User: What surface of the target, a DUF6950 domain-containing protein from Hyphomicrobiales, does this 67-residue minibinder cover?

Target: MQRLCDWPARLHAFIDQVKRSSHRYGTQDCLVGFAFGAVTALTGEDPAALYRGRYDTAKGALRVMREAGHANLADLVASHLPEIHVSRARLGDLAAIPDGSPFGFALGIVNGERLLVMREDGLGTTDFTAATRAFRVG

Starting binder: NSEEDEELEEIYKALLRLQRRIVEALAEARGGSESSEELEDLAVAIYEALREIYKEMKRRRRRRRRQ

Predicted starting complex, target first:
Amino acid sequence: MQRLCDWPARLHAFIDQVKRSSHRYGTQDCLVGFAFGAVTALTGEDPAALYRGRYDTAKGALRVMREAGHANLADLVASHLPEIHVSRARLGDLAAIPDGSPFGFALGIVNGERLLVMREDGLGTTDFTAATRAFRVG
Amino acid sequence: NSEEDEELEEIYKALLRLQRRIVEALAEARGGSESSEELEDLAVAIYEALREIYKEMKRRRRRRRRQ
């Protein structure tokens, strides 16, 4: 997949949209609405389509991930996007931060020295150095 | 008060330790088994409890900063 020619403006608009959104499993969560939503904004491709609406709880999310054959959320992302070394990640790429949860990782969007992360209480940031895996978007 | 805030933080830390143990057990379990479903249910319950406690801890931190 390739980034659209106006991807910087699309990323900015997408982030503004996410700031106004409420967390909802299966539609507006860290995978479907945030990480893979950014992929759609930058490239027009919709990897979230395989997961959107298939769960509406954390239990459902965990089951969908495990039934798809993935032990953690970073492996799920790796099945859709090229994995790259964290040092090669750029604005708009995805990153994964180990978090000890049943999903294994939190997902973020690279924004310079910061990662944008989706939490249940809204959009936040964390230091990029927390990421251990990264994925090329376009 | 600060004593109640400290108790909430200690509960959060204890639940984090439990989450790690349950997630480790879940990773060793084979998917689709009855014991895997019980571990999944437990892992989700702890995960959701941690999220709610974290939200409350953040609310308390914001109130303290405004005082």

Reply: It covers a positively charged helical face, with target K59, R63 and R66 beside nonpolar A58 and L62, and a neighboring loop around G100, S101 and P102. Target E120 lies at the edge. Every structure and outcome here is a computed prediction, with no laboratory measurement behind it.

User: The first trial is Q19M, in the binder's first helix. What happens?

Reply: Computed binding goes up. Glutamine hydrogen-bonds to the target's G100 backbone and rests against G100 and S101. Methionine gives up that bond and lies along S101 and P102, probably a good nonpolar match for the proline ring. Binder Y47 and K58 lose some contacts, yet M19 joins the baseline, the best design so far.

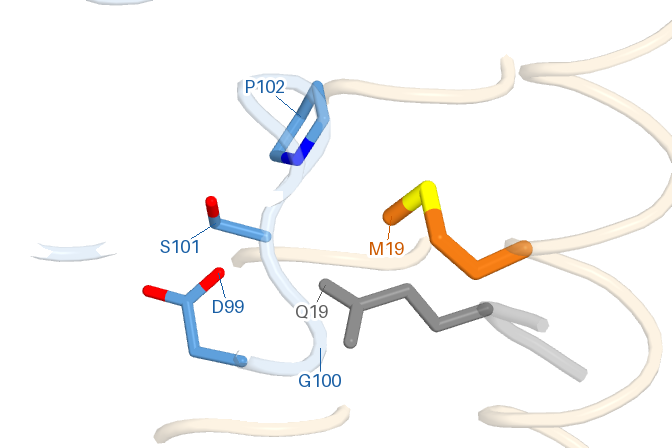
Q19M near target G100, S101 and P102, with the old side chain gray, the new one orange and target residues blue. In every panel, a dashed line is a polar contact in that particular model; the discussion ignores those that don't recur across predictions.

User: What about V23R, one turn along?

Reply: The modelled interface improves. Valine touches only target P102. Arginine keeps that contact, reaches G104 and hydrogen-bonds to the backbone of A71 and P102, plausibly because its long side chain delivers donors to exposed carbonyls. R23 is carried forward.

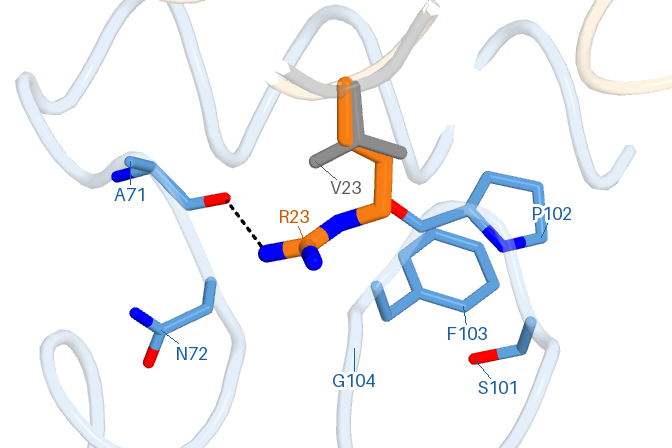
V23R beside target A71, P102 and G104.

User: And R23Q together with D41A and K58E in the second helix?

Reply: The predicted effect is strongly negative, and the binder has no reliable placement. The mutations remove arginine's backbone bonds and D41's salt bridge to target K59, while binder K58 has no stable contact to lose. This trial cannot divide the blame.

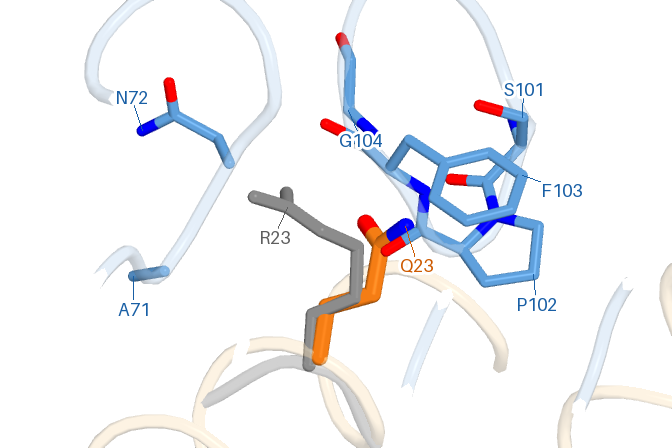
R23Q, overlaid on the earlier design's pose, near target A71, P102 and G104.

User: What does R23Q do alone?

Reply: It comes out behind in the prediction. The shorter glutamine bonds to the target's S101 backbone in place of arginine's contacts with A71, P102 and G104. The loss is smaller than with all three mutations, suggesting that D41A, K58E or both add harm.

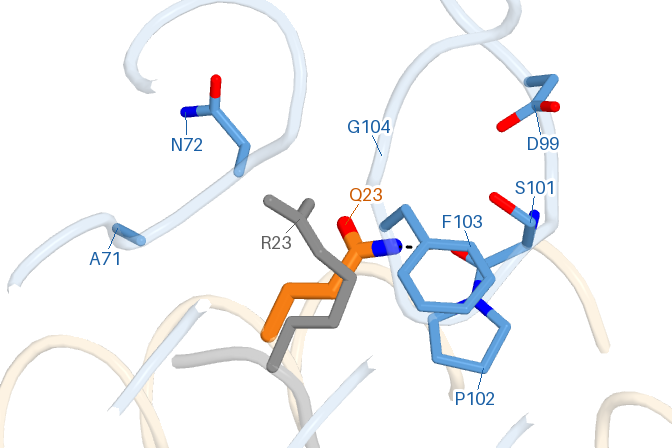
R23Q among target A71, S101, P102 and G104.

User: How does E40W fare, in the second helix?

Reply: Computed binding goes down sharply. Glutamate lies against target L62 and forms salt bridges with R63 and R66. A bulky, neutral tryptophan cannot supply that charge pairing, which may be why the prediction finds no convincing pose.

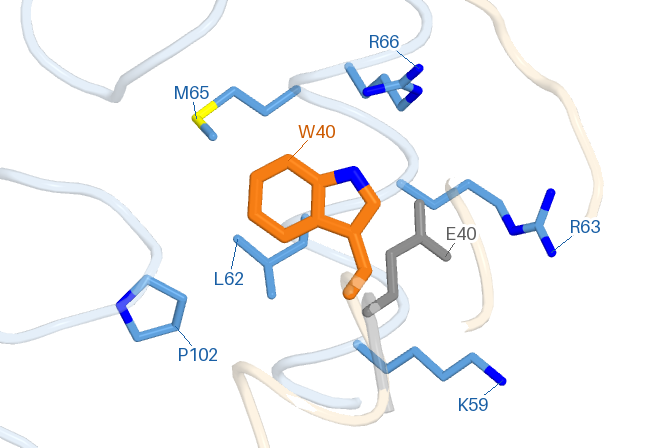
E40W facing target L62, R63 and R66.

User: What about R30P, in the loop between the binder's helices?

Reply: The prediction is essentially unchanged. Arginine has no lasting target contact, and proline only grazes target R66, so little seems to be at stake. The baseline keeps R30.

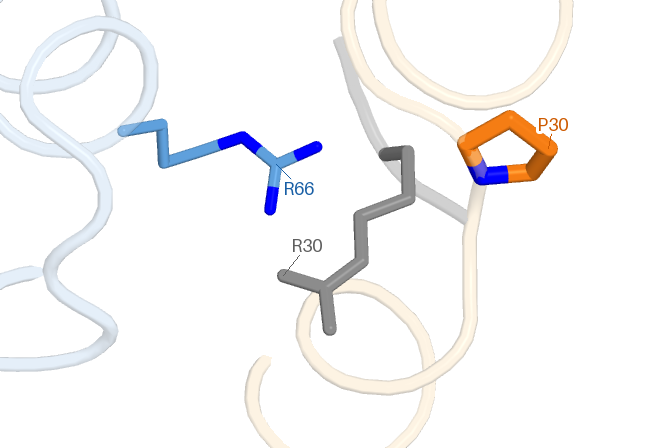
R30P near target R66.

User: Next is L16V in the first helix, with E37D and R51A in the second.

Reply: Computed binding stays about level. V16 sits more firmly against target G100 than leucine does, and D37 adds a salt bridge to R63 alongside the one to K59, but A51 loses the bridge to E120. Gains and losses may cancel, or each may matter little. None is kept.

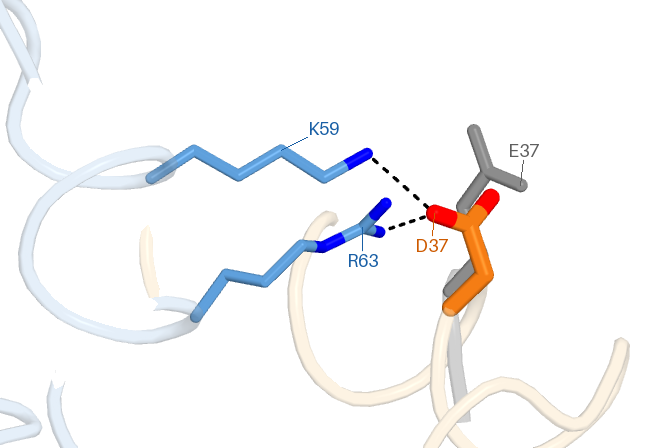
E37D beside target K59 and R63.

User: And E37K, V44Q and R51Q, all in the second helix?

Reply: The modelled interface deteriorates severely, leaving the binding mode uncertain. E37K puts a positive charge where an acid pairs with target K59, V44Q makes a nonpolar contact with A58 and K59 polar, and R51Q removes the charge facing E120. Any of these could contribute.

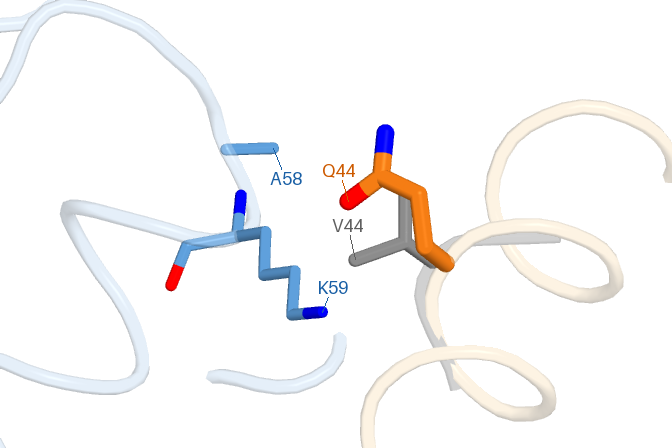
V44Q, overlaid on the earlier design's pose, near target A58 and K59.

User: What about G31F in the loop, with the conservative E40D and V44I?

Reply: This variant comes out far behind in the prediction. F31 rests on target R66 and E67, and I44 keeps valine's partners. D40 retains L62 and the R66 salt bridge but loses the one to R63, and binder D41 no longer nestles against K59. Aspartate's shorter reach is a plausible cause, though it is not isolated.

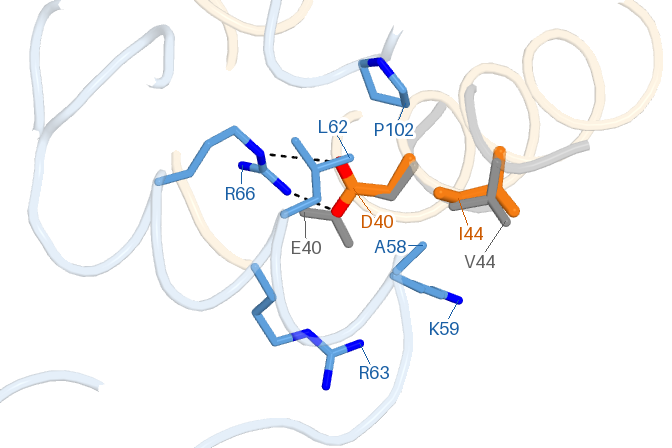
E40D and V44I against target A58, K59, L62, R63 and R66.

User: What does A43M do, in the second helix?

Reply: Computed binding drops a long way. Alanine sits against target P102; methionine touches L62 as well, while binder D41 loses its close fit with K59. The larger side chain may crowd a tight spot despite the added contact.

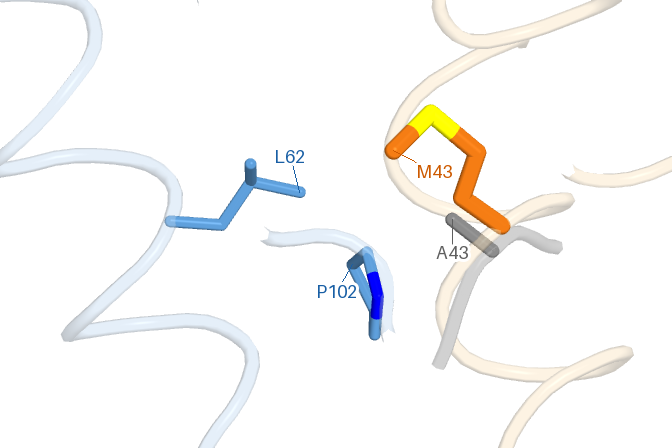
A43M by target L62 and P102.

User: How about G31V in the loop, with Y47W and R51K in the second helix?

Reply: The predicted effect is positive. V31 lies against target R66 and E67, where glycine only brushes R66. W47 adds G100 to tyrosine's contacts with S101 and P102, and K51 preserves the E120 salt bridge. Binder S36 also hydrogen-bonds to R66. Broader surface coverage may explain the gain, but no single mutation can be credited. All three enter the baseline.

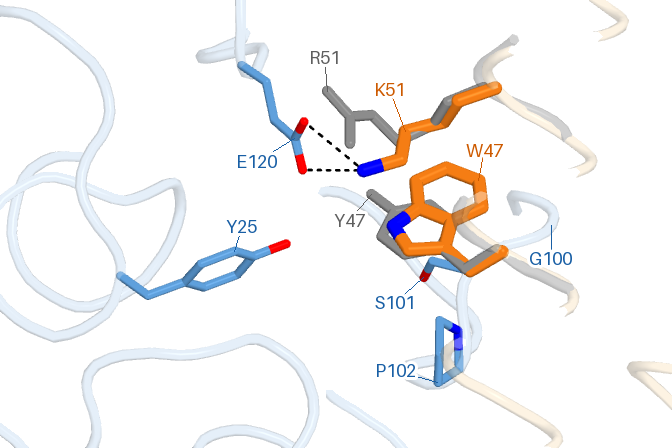
Y47W and R51K near target G100, S101, P102 and E120.

User: What happens with M19L, back in the first helix?

Reply: The modelled interface deteriorates. Leucine keeps target S101 but misses P102, although binder L16 gains contact with G100. Since glutamine also misses P102, methionine's flexible reach to the proline is its likely advantage.

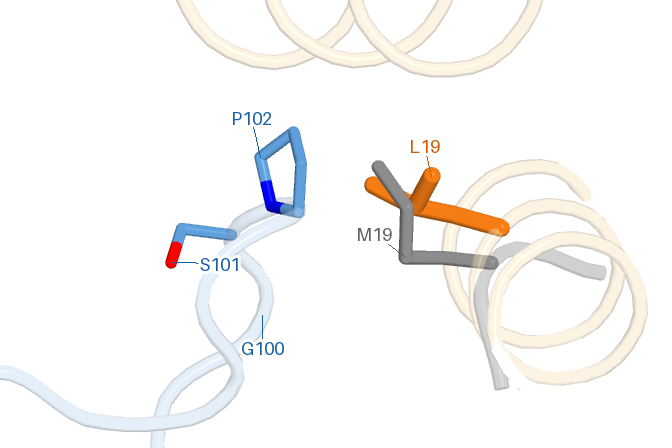
M19L beside target G100, S101 and P102.

User: And R23F?

Reply: Computed binding goes down steeply. Phenylalanine touches target A71, N72, P102 and G104, but its ring cannot make arginine's backbone hydrogen bonds, and binder M19 loses S101. Filling this space appears insufficient without those bonds.

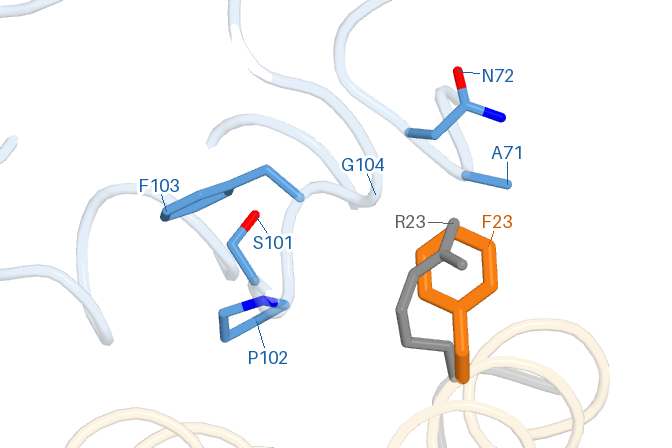
R23F among target A71, N72, P102 and G104.

User: What about R23H and L26S in the first helix, plus W47S?

Reply: The predicted effect is heavily negative, with no dependable docking. Histidine lacks arginine's reach, and the serines strip away bulk that rests against target R66 and the G100 to P102 loop. Their separate costs are unknown.

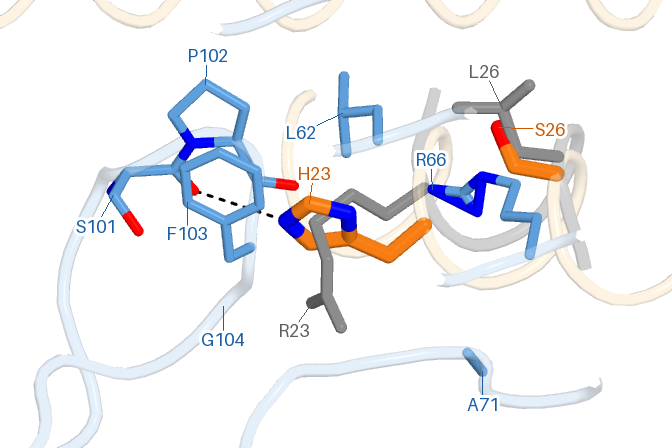
R23H and L26S near target R66, A71 and P102.

User: Does A43M behave differently on the current baseline?

Reply: It again comes out behind in the prediction, though less severely. M43 touches only target P102, as alanine does. Binder R23 trades its P102 backbone bond for one to S101, M19 loses S101 and S36 loses R66, while L26 gains L62. These shifts also fit the idea that extra bulk displaces neighbors.

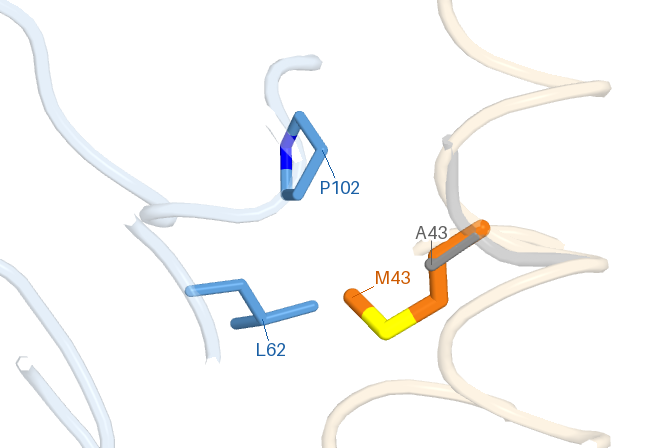
A43M next to target L62 and P102.

User: And R23E, with E34P and D41A in the second helix?

Reply: Computed binding falls markedly. E23 only skims target S101 and P102, and a carboxylate cannot donate hydrogen bonds to backbone carbonyls. A41 still touches K59 but loses the salt bridge, and binder K51 fits less closely against E120. Position 34 has no consistent contact either way. The charge reversal is a likely contributor, though not tested alone.

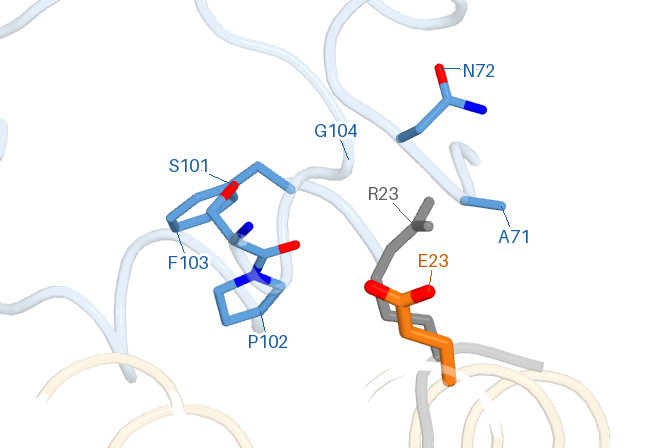
R23E near target A71, S101, P102 and G104.

User: What about E37G, E40R and A43S, along the second helix?

Reply: The modelled interface deteriorates greatly, and no pose is trustworthy. E40R puts a positive charge where glutamate pairs with target R63 and R66, so repulsion is plausible. Glycine may also loosen the helix at the lightly engaged position 37, and serine adds polarity against P102.

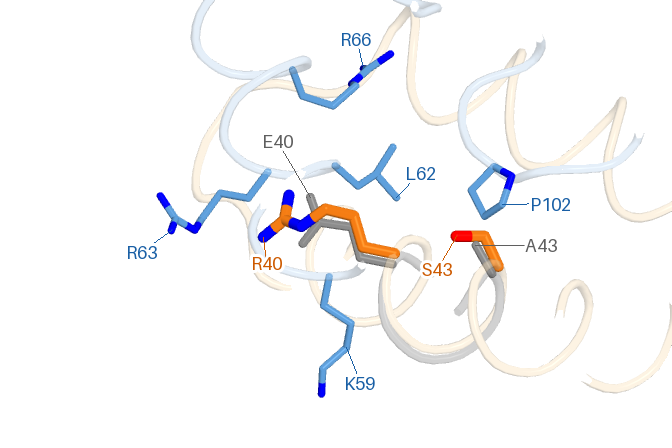
E40R and A43S by target L62, R63, R66 and P102.

User: How does W47F compare?

Reply: It comes out about even in the prediction. Phenylalanine keeps target S101 and P102 but misses G100, and binder E40 loses contact with K59. The smaller aromatic ring seems sufficient, which cautions against crediting tryptophan for the earlier joint gain. W47 stays.

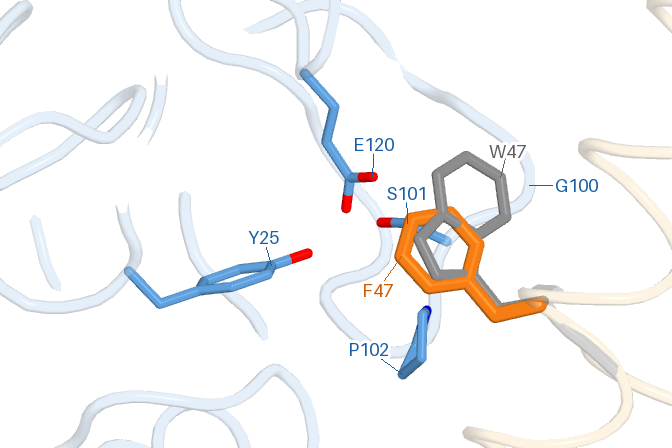
W47F beside target G100, S101 and P102.

User: And M19F and L26Y in the first helix, with E40G?

Reply: The predicted effect is very negative, and the binder's position becomes uncertain. Glycine removes the salt bridges to target R63 and R66, while rigid rings replace the side chains lying against S101, P102 and R66. Losing the acid is a reasonable suspect, but the rings may contribute.

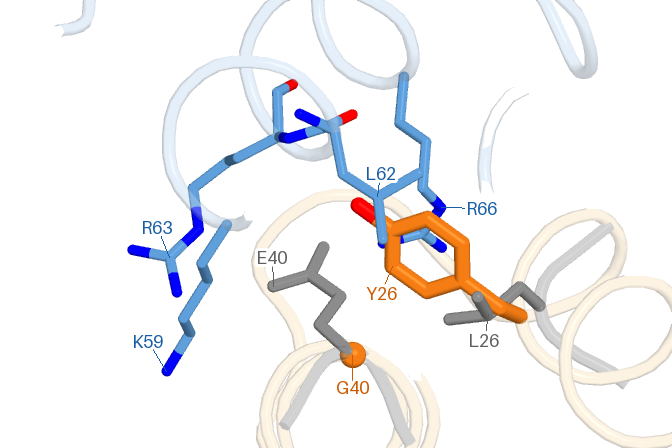
L26Y and E40G, overlaid on the earlier design's pose, near target L62, R63 and R66.

User: Which design is best overall, and what does this target want?

Reply: The best carries Q19M, V23R, G31V, Y47W and R51K. It comes out far ahead of the start in the prediction, with a confidently modelled interface.

Final binder: NSEEDEELEEIYKALLRLMRRIREALAEARVGSESSEELEDLAVAIWEALKEIYKEMKRRRRRRRRQ

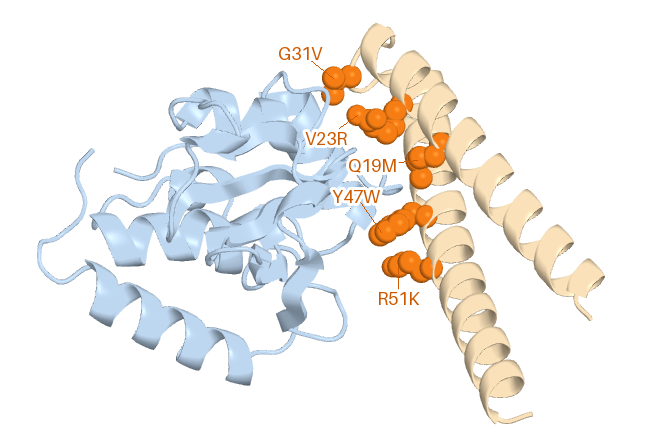
The whole final complex, with the target pale blue, the binder pale orange and side chains that differ from the start as orange spheres.

Around target P102, the predictions favor a flexible nonpolar methionine at binder position 19, an arginine at 23 that bonds to the A71 and P102 backbone, a small alanine at 43 and an aromatic ring at 47.

Against the target's basic helix, they favor glutamate at binder position 40, reaching both R63 and R66. Binder D41 pairs with K59, and nonpolar L26, V31 and V44 cover the helix, though none of these is tested alone. A positive residue at 51 pairs with target E120 but may be dispensable.

The predictions argue against replacing R23 or E40, adding bulk at 43 and, more tentatively, pointing positive charges at the basic helix. Extra contact is not enough when it disturbs the hydrogen bonds and salt bridges already in place.